# A nanobody against the TrpR-like protein YerC/YecD

The surface this nanobody covers on YerC/YecD, a TrpR-like protein from Bacillota, consists mainly of the end of one helix, a short glycine-rich loop and the start of the next helix. It offers exposed backbone, hydrophobic side chains and charges of both signs. All structures and binding outcomes described here are computed predictions, and none comes from an assay.

Target sequence: MDMLHTETVDKLFRAILSLKTIDECYALFIDLCTVNEIIEMAQRFDAADRLNRGENYAYITEKTGMSTATIARVRKCLLYGEGGYRLALSRISSDSEQNNDQKTSTESVNIDDKDKNAQQ

Starting nanobody: QLQLVESGGGLVQAGGSLRLSCTASGSTRSMGWFRQGPGKEREFVAVIYVLIDYTYYVDSVKGRFTISRDNAKNTLYLQMNSLKSEDTAVYYCAAASRDDYDELYWGKGTRVTVSS

This is the structural model for those sequences.
Amino acid sequence: MDMLHTETVDKLFRAILSLKTIDECYALFIDLCTVNEIIEMAQRFDAADRLNRGENYAYITEKTGMSTATIARVRKCLLYGEGGYRLALSRISSDSEQNNDQKTSTESVNIDDKDKNAQQ
Amino acid sequence: QLQLVESGGGLVQAGGSLRLSCTASGSTRSMGWFRQGPGKEREFVAVIYVLIDYTYYVDSVKGRFTISRDNAKNTLYLQMNSLKSEDTAVYYCAAASRDDYDELYWGKGTRVTVSS
Repeated sequence: MDMLHTETVDKLFRAILSLKTIDECYALFIDLCTVNEIIEMAQRFDAADRLNRGENYAYITEKTGMSTATIARVRKCLLYGEGGYRLALSRISSDSEQNNDQKTSTESVNIDDKDKNAQQ
Repeated sequence: QLQLVESGGGLVQAGGSLRLSCTASGSTRSMGWFRQGPGKEREFVAVIYVLIDYTYYVDSVKGRFTISRDNAKNTLYLQMNSLKSEDTAVYYCAAASRDDYDELYWGKGTRVTVSS
């Protein structure tokens, strides 16, 4: 059993699941986190959204200010983490119509190109 | 240390089908397939996320490939139908270990050749 699957963490997630509005999310997360922690989480989620749509690293760095190392880590989680980014993005996308005439070069987003086969 | 053993590659005619298998030696958070065609970089194909049982595919294979997993055998499958010459590649099984959050583990690959 890993250290995340505890009664304490489960209780927190049950509290998060009870939230009904964006204002309630702001209330809980501002009490729970620092402002910088919330901003960093939002930036990672935005990077995941952009990667899911096929944007390249250079464009994401320009728009978000994230380092390529951080974007690569988000991409690892998007492609082969727990599936949380995929699930969440799918759910909020179905709640709103999309106007996406975004740029091409979207078909394949390679993961960790630099270090994926470097280790011995 | 997670070990991945692939099988199922081979020569198949365009329009044909092939099923790849990958057995993992331990617990995984996700398992998936990547491929590397001649002169190309390795690209994502499909993944299954174990906890939430959610699958995701690259657009070029949607409707033709199906990823699935057998819990009892700890084995990942990729059913590839309506194969095209563009699908010719070495297919790599990849998995994220439940015991090591920072590492992606790779199999040695299995070659798929689609002839016309």

Residues are numbered sequentially along each chain, not by an antibody scheme. In the starting model, binder Tyr49 lies along the target loop, with binder Arg29 and Ser30 nearby. Binder Phe44, Ala96 and Leu104 meet the helix before the loop, while Ile52, Tyr54 and Tyr56 meet the helix after it. Each mutant is made from, and compared with, the template, meaning the best design so far.

## The target loop and its flanks

Y49E is predicted to diminish binding sharply. Binder Tyr49, in CDR2, hydrogen-bonds to the backbone of target Leu78 and Leu79 and to Arg86, and rests against Arg86 and the stretch from Leu79 to Gly83. The glutamate mutant has no reliable modelled pose. Glutamate could in principle pair with the arginine, but it lacks the broad ring and would bring negative charge near target Glu82.

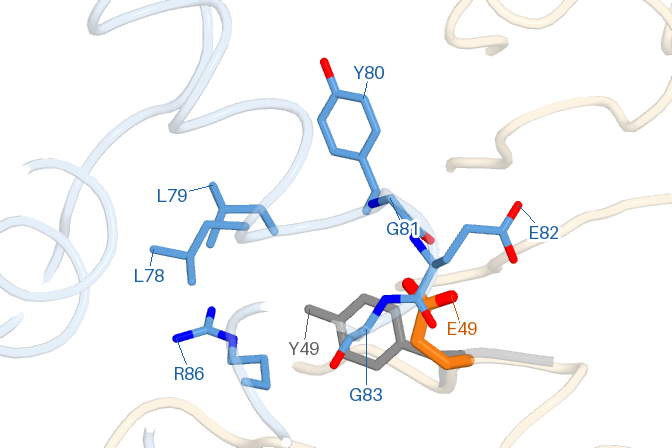
Y49E laid onto the template's pose beside target Leu78 to Gly83 and Arg86, with the old side chain gray, the new one orange and target residues blue. The close-ups each come from a single predicted structure, whose polar contacts are dashed; the description keeps to bonds found in a majority of the models.

Y49N+Y56P is predicted to bind far worse, and its placement is uncertain. Both binder tyrosines lie against target Arg86 in the template. Asparagine can hydrogen-bond but has much less reach, while proline may distort the strand after CDR2. Either could account for the loss.

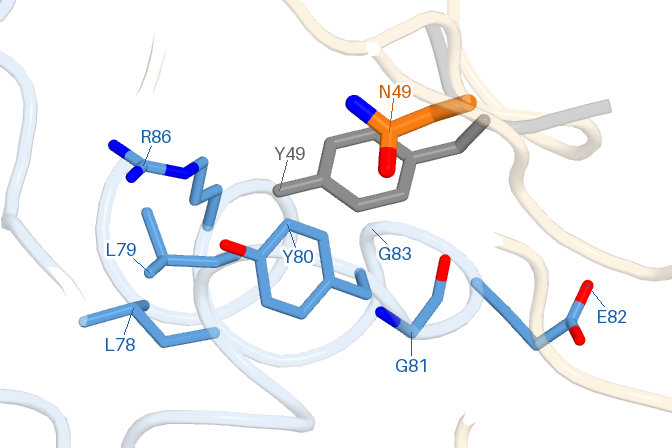
Y49N with target Leu78 to Gly83 and Arg86.

I52T+L104I is predicted to be very harmful. In the template, binder Ile52 touches target Gly83 and Leu87, and binder Leu104, in CDR3, leans on target Tyr80. No dependable pose emerges for the mutant. Threonine makes a hydrophobic contact smaller and more polar, and isoleucine moves a branch closer to the backbone, but their effects cannot be separated here.

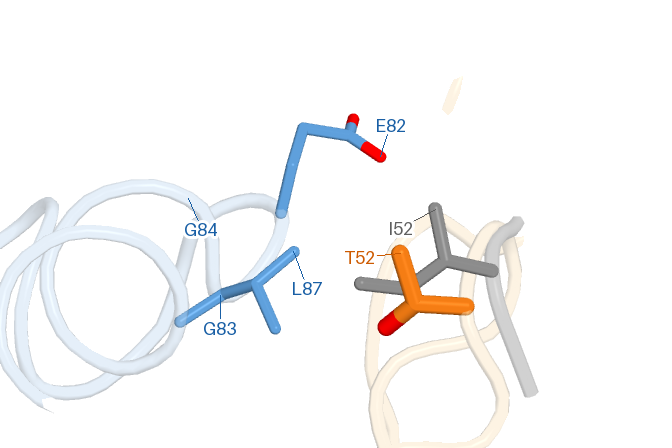
I52T with target Glu82, Gly83, Gly84 and Leu87.

For S30Y+Y49W, the prediction is much worse binding. Binder Ser30, in CDR1, sits against target Tyr80 and hydrogen-bonds to the backbone of Tyr80 and Gly81, so it shares binder Tyr49's close approach to the main chain. The mutant cannot be placed with confidence. Larger rings may crowd the loop, and tryptophan lacks the tyrosine hydroxyl.

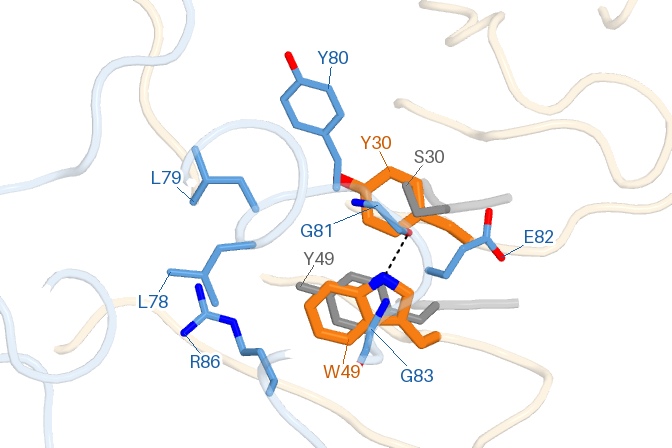
S30Y+Y49W with target Leu78 to Gly83 and Arg86.

R98Y+L104I is predicted to diminish binding greatly. Binder Arg98 only grazes target Glu82, although its positive charge may be useful near that acid, and binder Leu104 contacts target Tyr80. The new contacts are unresolved. L104I now appears in two poor mutants, which casts suspicion on it without isolating it.

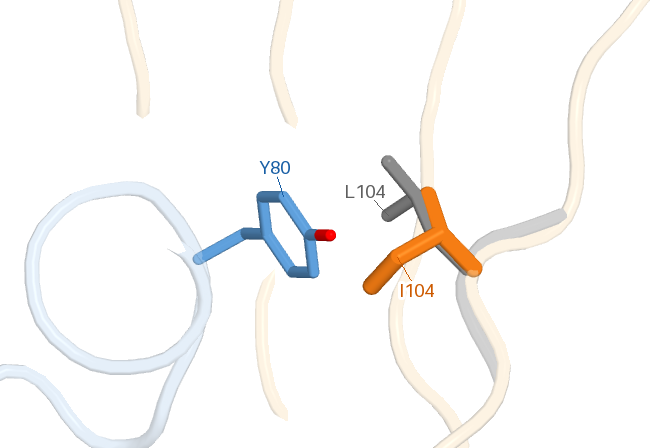
L104I laid onto the template's pose beside target Tyr80.

S30F+Y49D is predicted to bind much worse, with no convincing pose. Phenylalanine removes the small hydroxyl side chain beside the backbone of target Tyr80 and Gly81. Aspartate is probably too short to span target Leu78 and Arg86 as binder Tyr49 does.

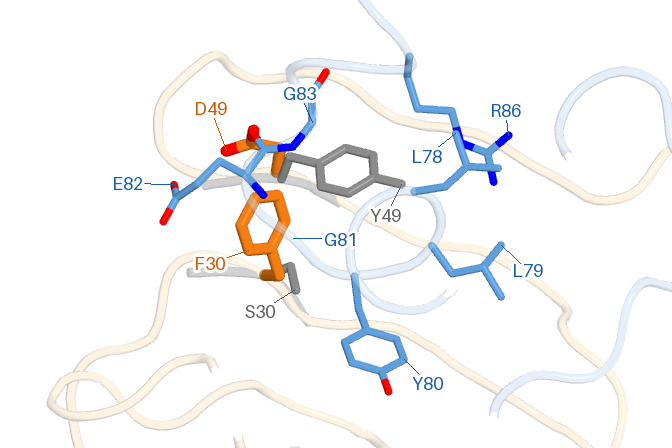
S30F+Y49D laid onto the template's pose beside target Leu78 to Gly83 and Arg86.

Y49K is predicted to be severely harmful. Lysine might seem a match for target Glu82, yet no settled arrangement replaces the tyrosine's contacts along the loop. Since both charges fare badly here, the site more likely depends on shape and hydrogen-bond geometry than on charge.

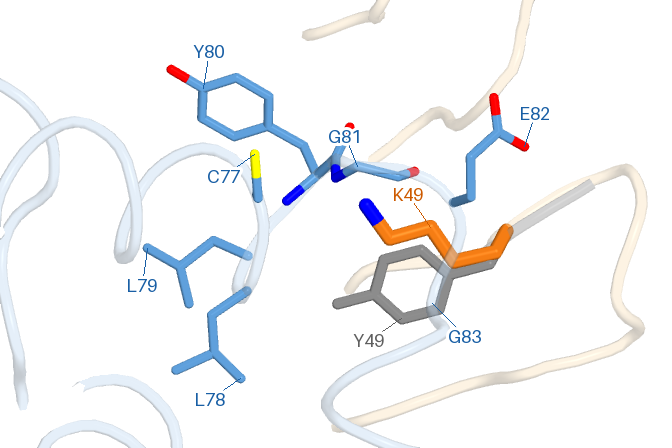
Y49K laid onto the template's pose beside target Cys77 to Gly83.

Y54I is predicted to be harmless, with binding about the same, and is not carried forward. Binder Tyr54 lies against target Arg86 and Leu87, whereas isoleucine reaches only Leu87. The pose shifts, and binder Tyr49 loses touch with target Tyr80. A hydrophobic contact with Leu87 may be enough at this position.

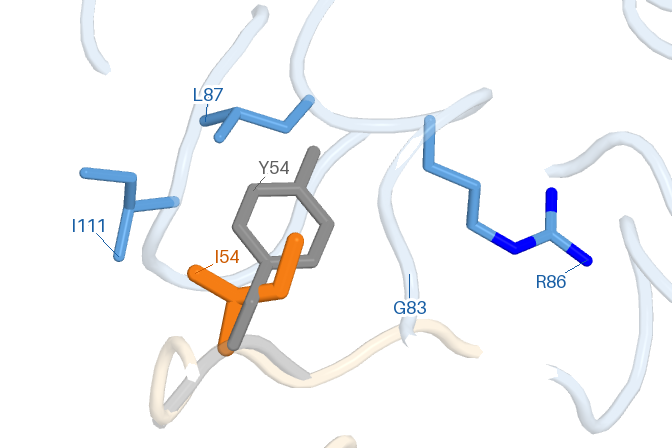
Y54I, with the template laid onto the new pose, beside target Gly83, Arg86, Leu87 and Ile111.

Y49P is predicted to bind worse. Proline has neither the aromatic face nor the hydroxyl that binder Tyr49 presents to the target loop and Arg86. The mutant has no trustworthy pose, so contacts cannot explain why the loss is milder than with glutamate or lysine. The starting design remains the template.

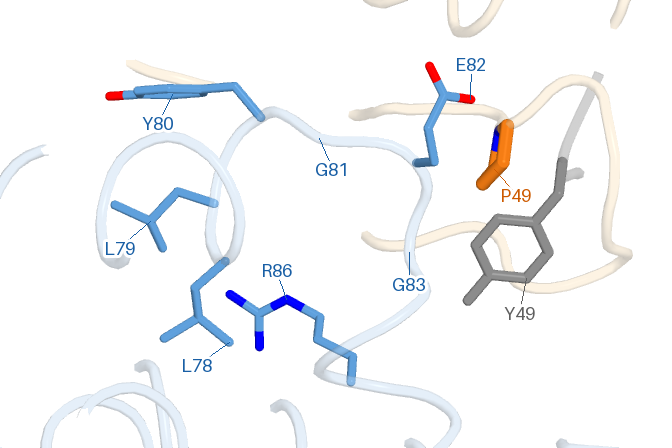
Y49P with target Leu78 to Gly83 and Arg86.

## Target Tyr80 and the surrounding charges

L104P is predicted to boost binding and becomes the template. Like leucine, proline rests on target Tyr80, but the binder settles differently. Binder Phe34 now meets target Leu79, binder Trp106 meets target Tyr80, and binder Tyr56 hydrogen-bonds to target Asn52. In exchange, binder Ser30 stops packing against Tyr80, and binder Tyr49 gives up its packing and backbone hydrogen bond with Leu79. Proline often stacks well on aromatic rings and restricts the backbone, and either property could favor this arrangement.

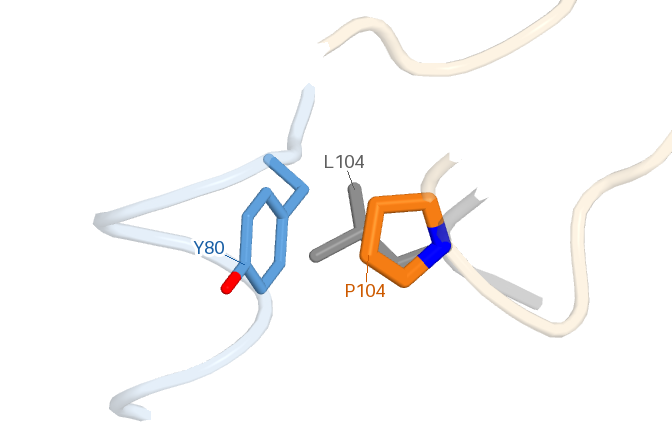
L104P with target Tyr80.

Y54T+E103Y is predicted to bind far worse than the new template. Binder Tyr54 covers target Arg86 and Leu87, and binder Glu103 forms a salt bridge with target Lys76. The mutant's pose is undetermined, but threonine offers less hydrophobic surface than the tolerated isoleucine, and tyrosine cannot keep the charge pair. Either loss may matter.

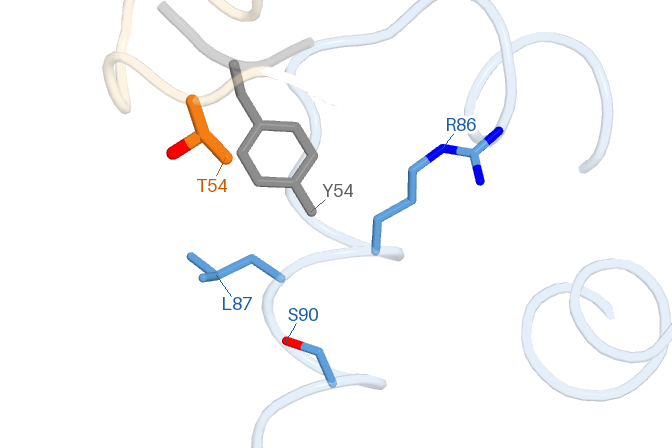
Y54T with target Arg86, Leu87 and Ser90.

With R29K+Y56N, predicted binding is greatly diminished. Binder Arg29 lies against target Glu82 and forms a salt bridge with it, while binder Tyr56 contacts target Asn52 and Arg86, hydrogen-bonding to the former. The mutant finds no clear placement. Lysine keeps the charge without the flat guanidinium group, and asparagine keeps polarity without the ring, which suggests that shape or reach matters at one or both sites.

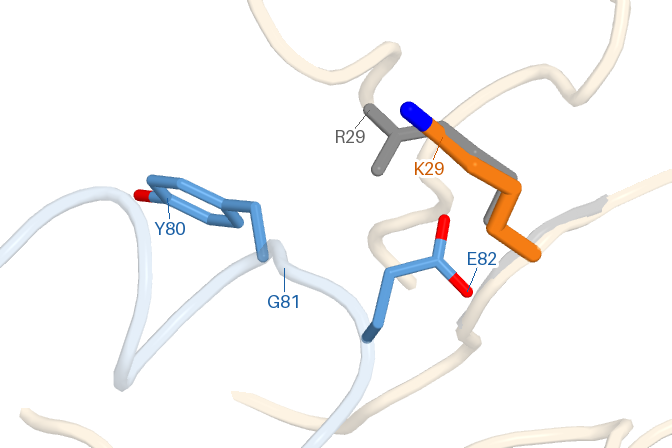
R29K laid onto the template's pose beside target Tyr80, Gly81 and Glu82.

A96G+D99G is predicted to be helpful, and both CDR3 substitutions join L104P in the template. Binder Ala96 presses against target Tyr80, which glycine only brushes, and position 99 has no steady target contact before or after. As the pose shifts, binder Arg29 trades its salt bridge with target Glu82 for a hydrogen bond to the Tyr80 backbone and contact with Gly81. Binder Phe34 leaves target Leu79. The glycines may let CDR3 fit more easily around Tyr80, but the contacts do not clearly explain the gain or assign it to either one.

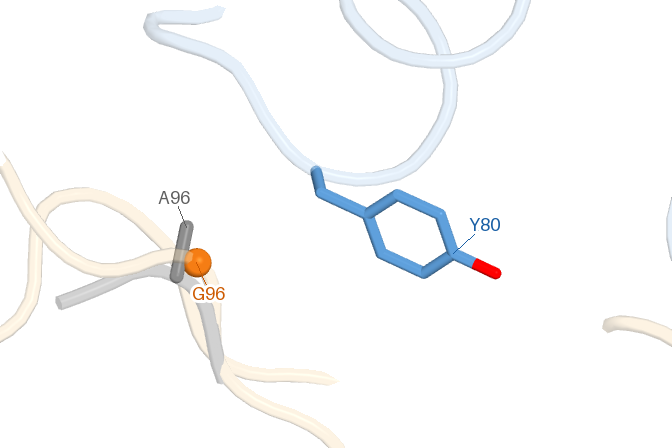
A96G, with the previous template laid onto the new pose, beside target Tyr80.

## CDR2 and its neighbors, facing target Arg86 and Glu82

Y56R is predicted to be highly harmful. In this template, binder Tyr56 lies against target Arg86, a pairing that suits an aromatic ring and a cation. The mutant yields no reliable pose, plausibly because it removes the ring and puts like charges side by side.

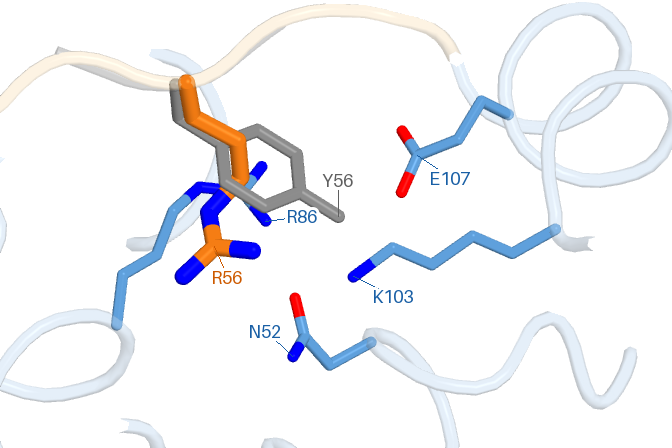
Y56R laid onto the template's pose beside target Asn52, Arg86, Lys103 and Glu107.

Y49L+Y54T is predicted to bind much worse, leaving the new contacts uncertain. Binder Tyr49 still hydrogen-bonds to target Arg86 and the Leu78 backbone while covering Gly81 to Gly83, and binder Tyr54 touches target Arg86 and Leu87. Leucine has no side-chain hydrogen-bonding group, and threonine shortens the reach toward Leu87. Neither substitution is tested alone.

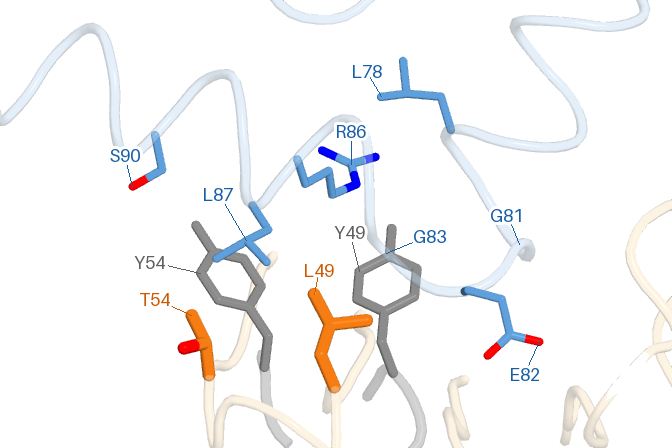
Y49L+Y54T with target Leu78, Gly81 to Gly83, Arg86, Leu87 and Ser90.

L51R+T55P is predicted to bind better, and both substitutions enter the template. Binder Leu51 hardly reaches target Glu82. In the shifted pose, arginine forms a salt bridge with it and a hydrogen bond to target His5. Position 55 makes no lasting target contact as threonine or proline, although proline may stiffen CDR2. The new polar contacts are a plausible source of the gain, but the proline may also contribute.

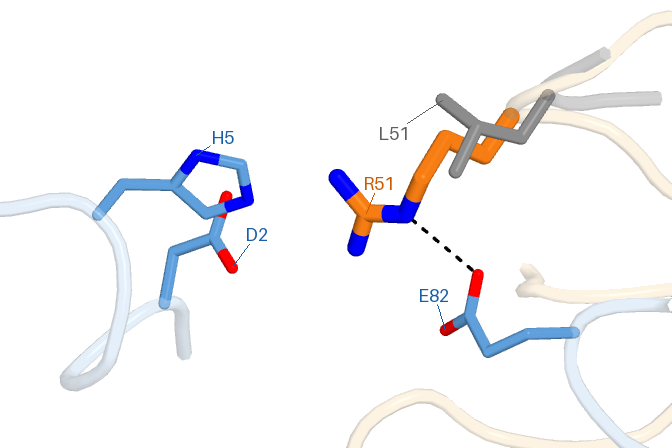
L51R with target Asp2, His5 and Glu82.

## CDR3, facing target Lys76 and Tyr80

P104I is predicted to diminish binding, so proline stays. Binder Pro104 contacts target Tyr80, while isoleucine, in an altered pose, contacts both Tyr80 and Lys76. Touching more of the target does not help here. Proline outranks both leucine and isoleucine in single substitutions, which points to its compact ring or backbone constraint over hydrophobic bulk.

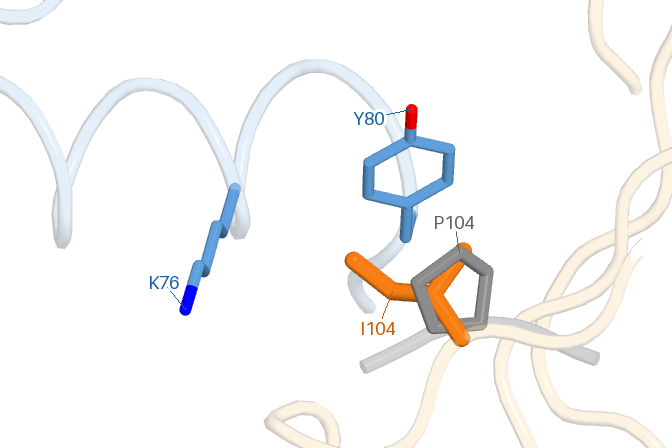
P104I with target Lys76 and Tyr80.

## The whole interface

The best design carries L51R+T55P+A96G+D99G+L104P. It is predicted to bind far better than the start, and its interface is modelled with moderate confidence.

Final nanobody: QLQLVESGGGLVQAGGSLRLSCTASGSTRSMGWFRQGPGKEREFVAVIYVRIDYPYYVDSVKGRFTISRDNAKNTLYLQMNSLKSEDTAVYYCAAGSRGDYDEPYWGKGTRVTVSS

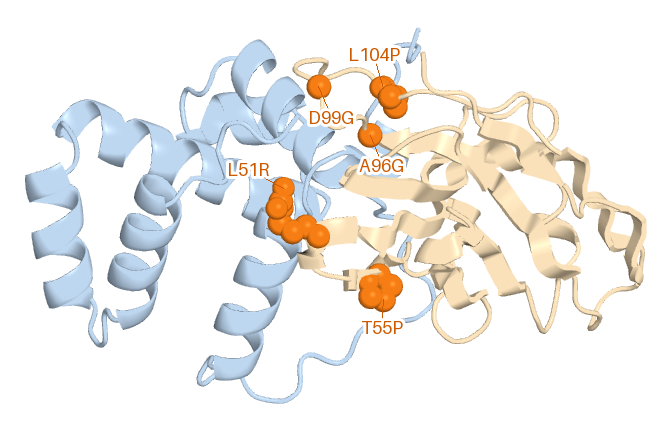
The final complex, with the target pale blue, the binder pale orange and side chains that differ from the start shown as orange spheres.

The predictions favor tyrosine at binder position 49, covering the target loop and hydrogen-bonding to Arg86 and the Leu78 backbone. Along the following helix, they favor Tyr56 against target Arg86 and hydrophobic side chains at 52 and 54 against Leu87, with isoleucine tolerated at 54 in the starting design. In the final model, binder Tyr56 also hydrogen-bonds to target Asn52 and Arg86, and binder Tyr54 to target Ser90. Against target Tyr80, the preferred residue at 104 is proline.

With less certainty, because the evidence comes from paired substitutions, the predictions favor binder arginines at 29 and 51 near target Glu82, a small polar Ser30 at the Tyr80 backbone, and Glu103 opposite target Lys76. The same caution applies to the glycines at 96 and 99 and the proline at 55.

The clearest things to avoid in the binder are replacing Tyr49, putting arginine at 56 and exchanging Pro104 for a branched aliphatic residue. Aromatic rings at 30 and threonine at 52 or 54 are also suspect, since they appear only in double mutants predicted to bind far worse.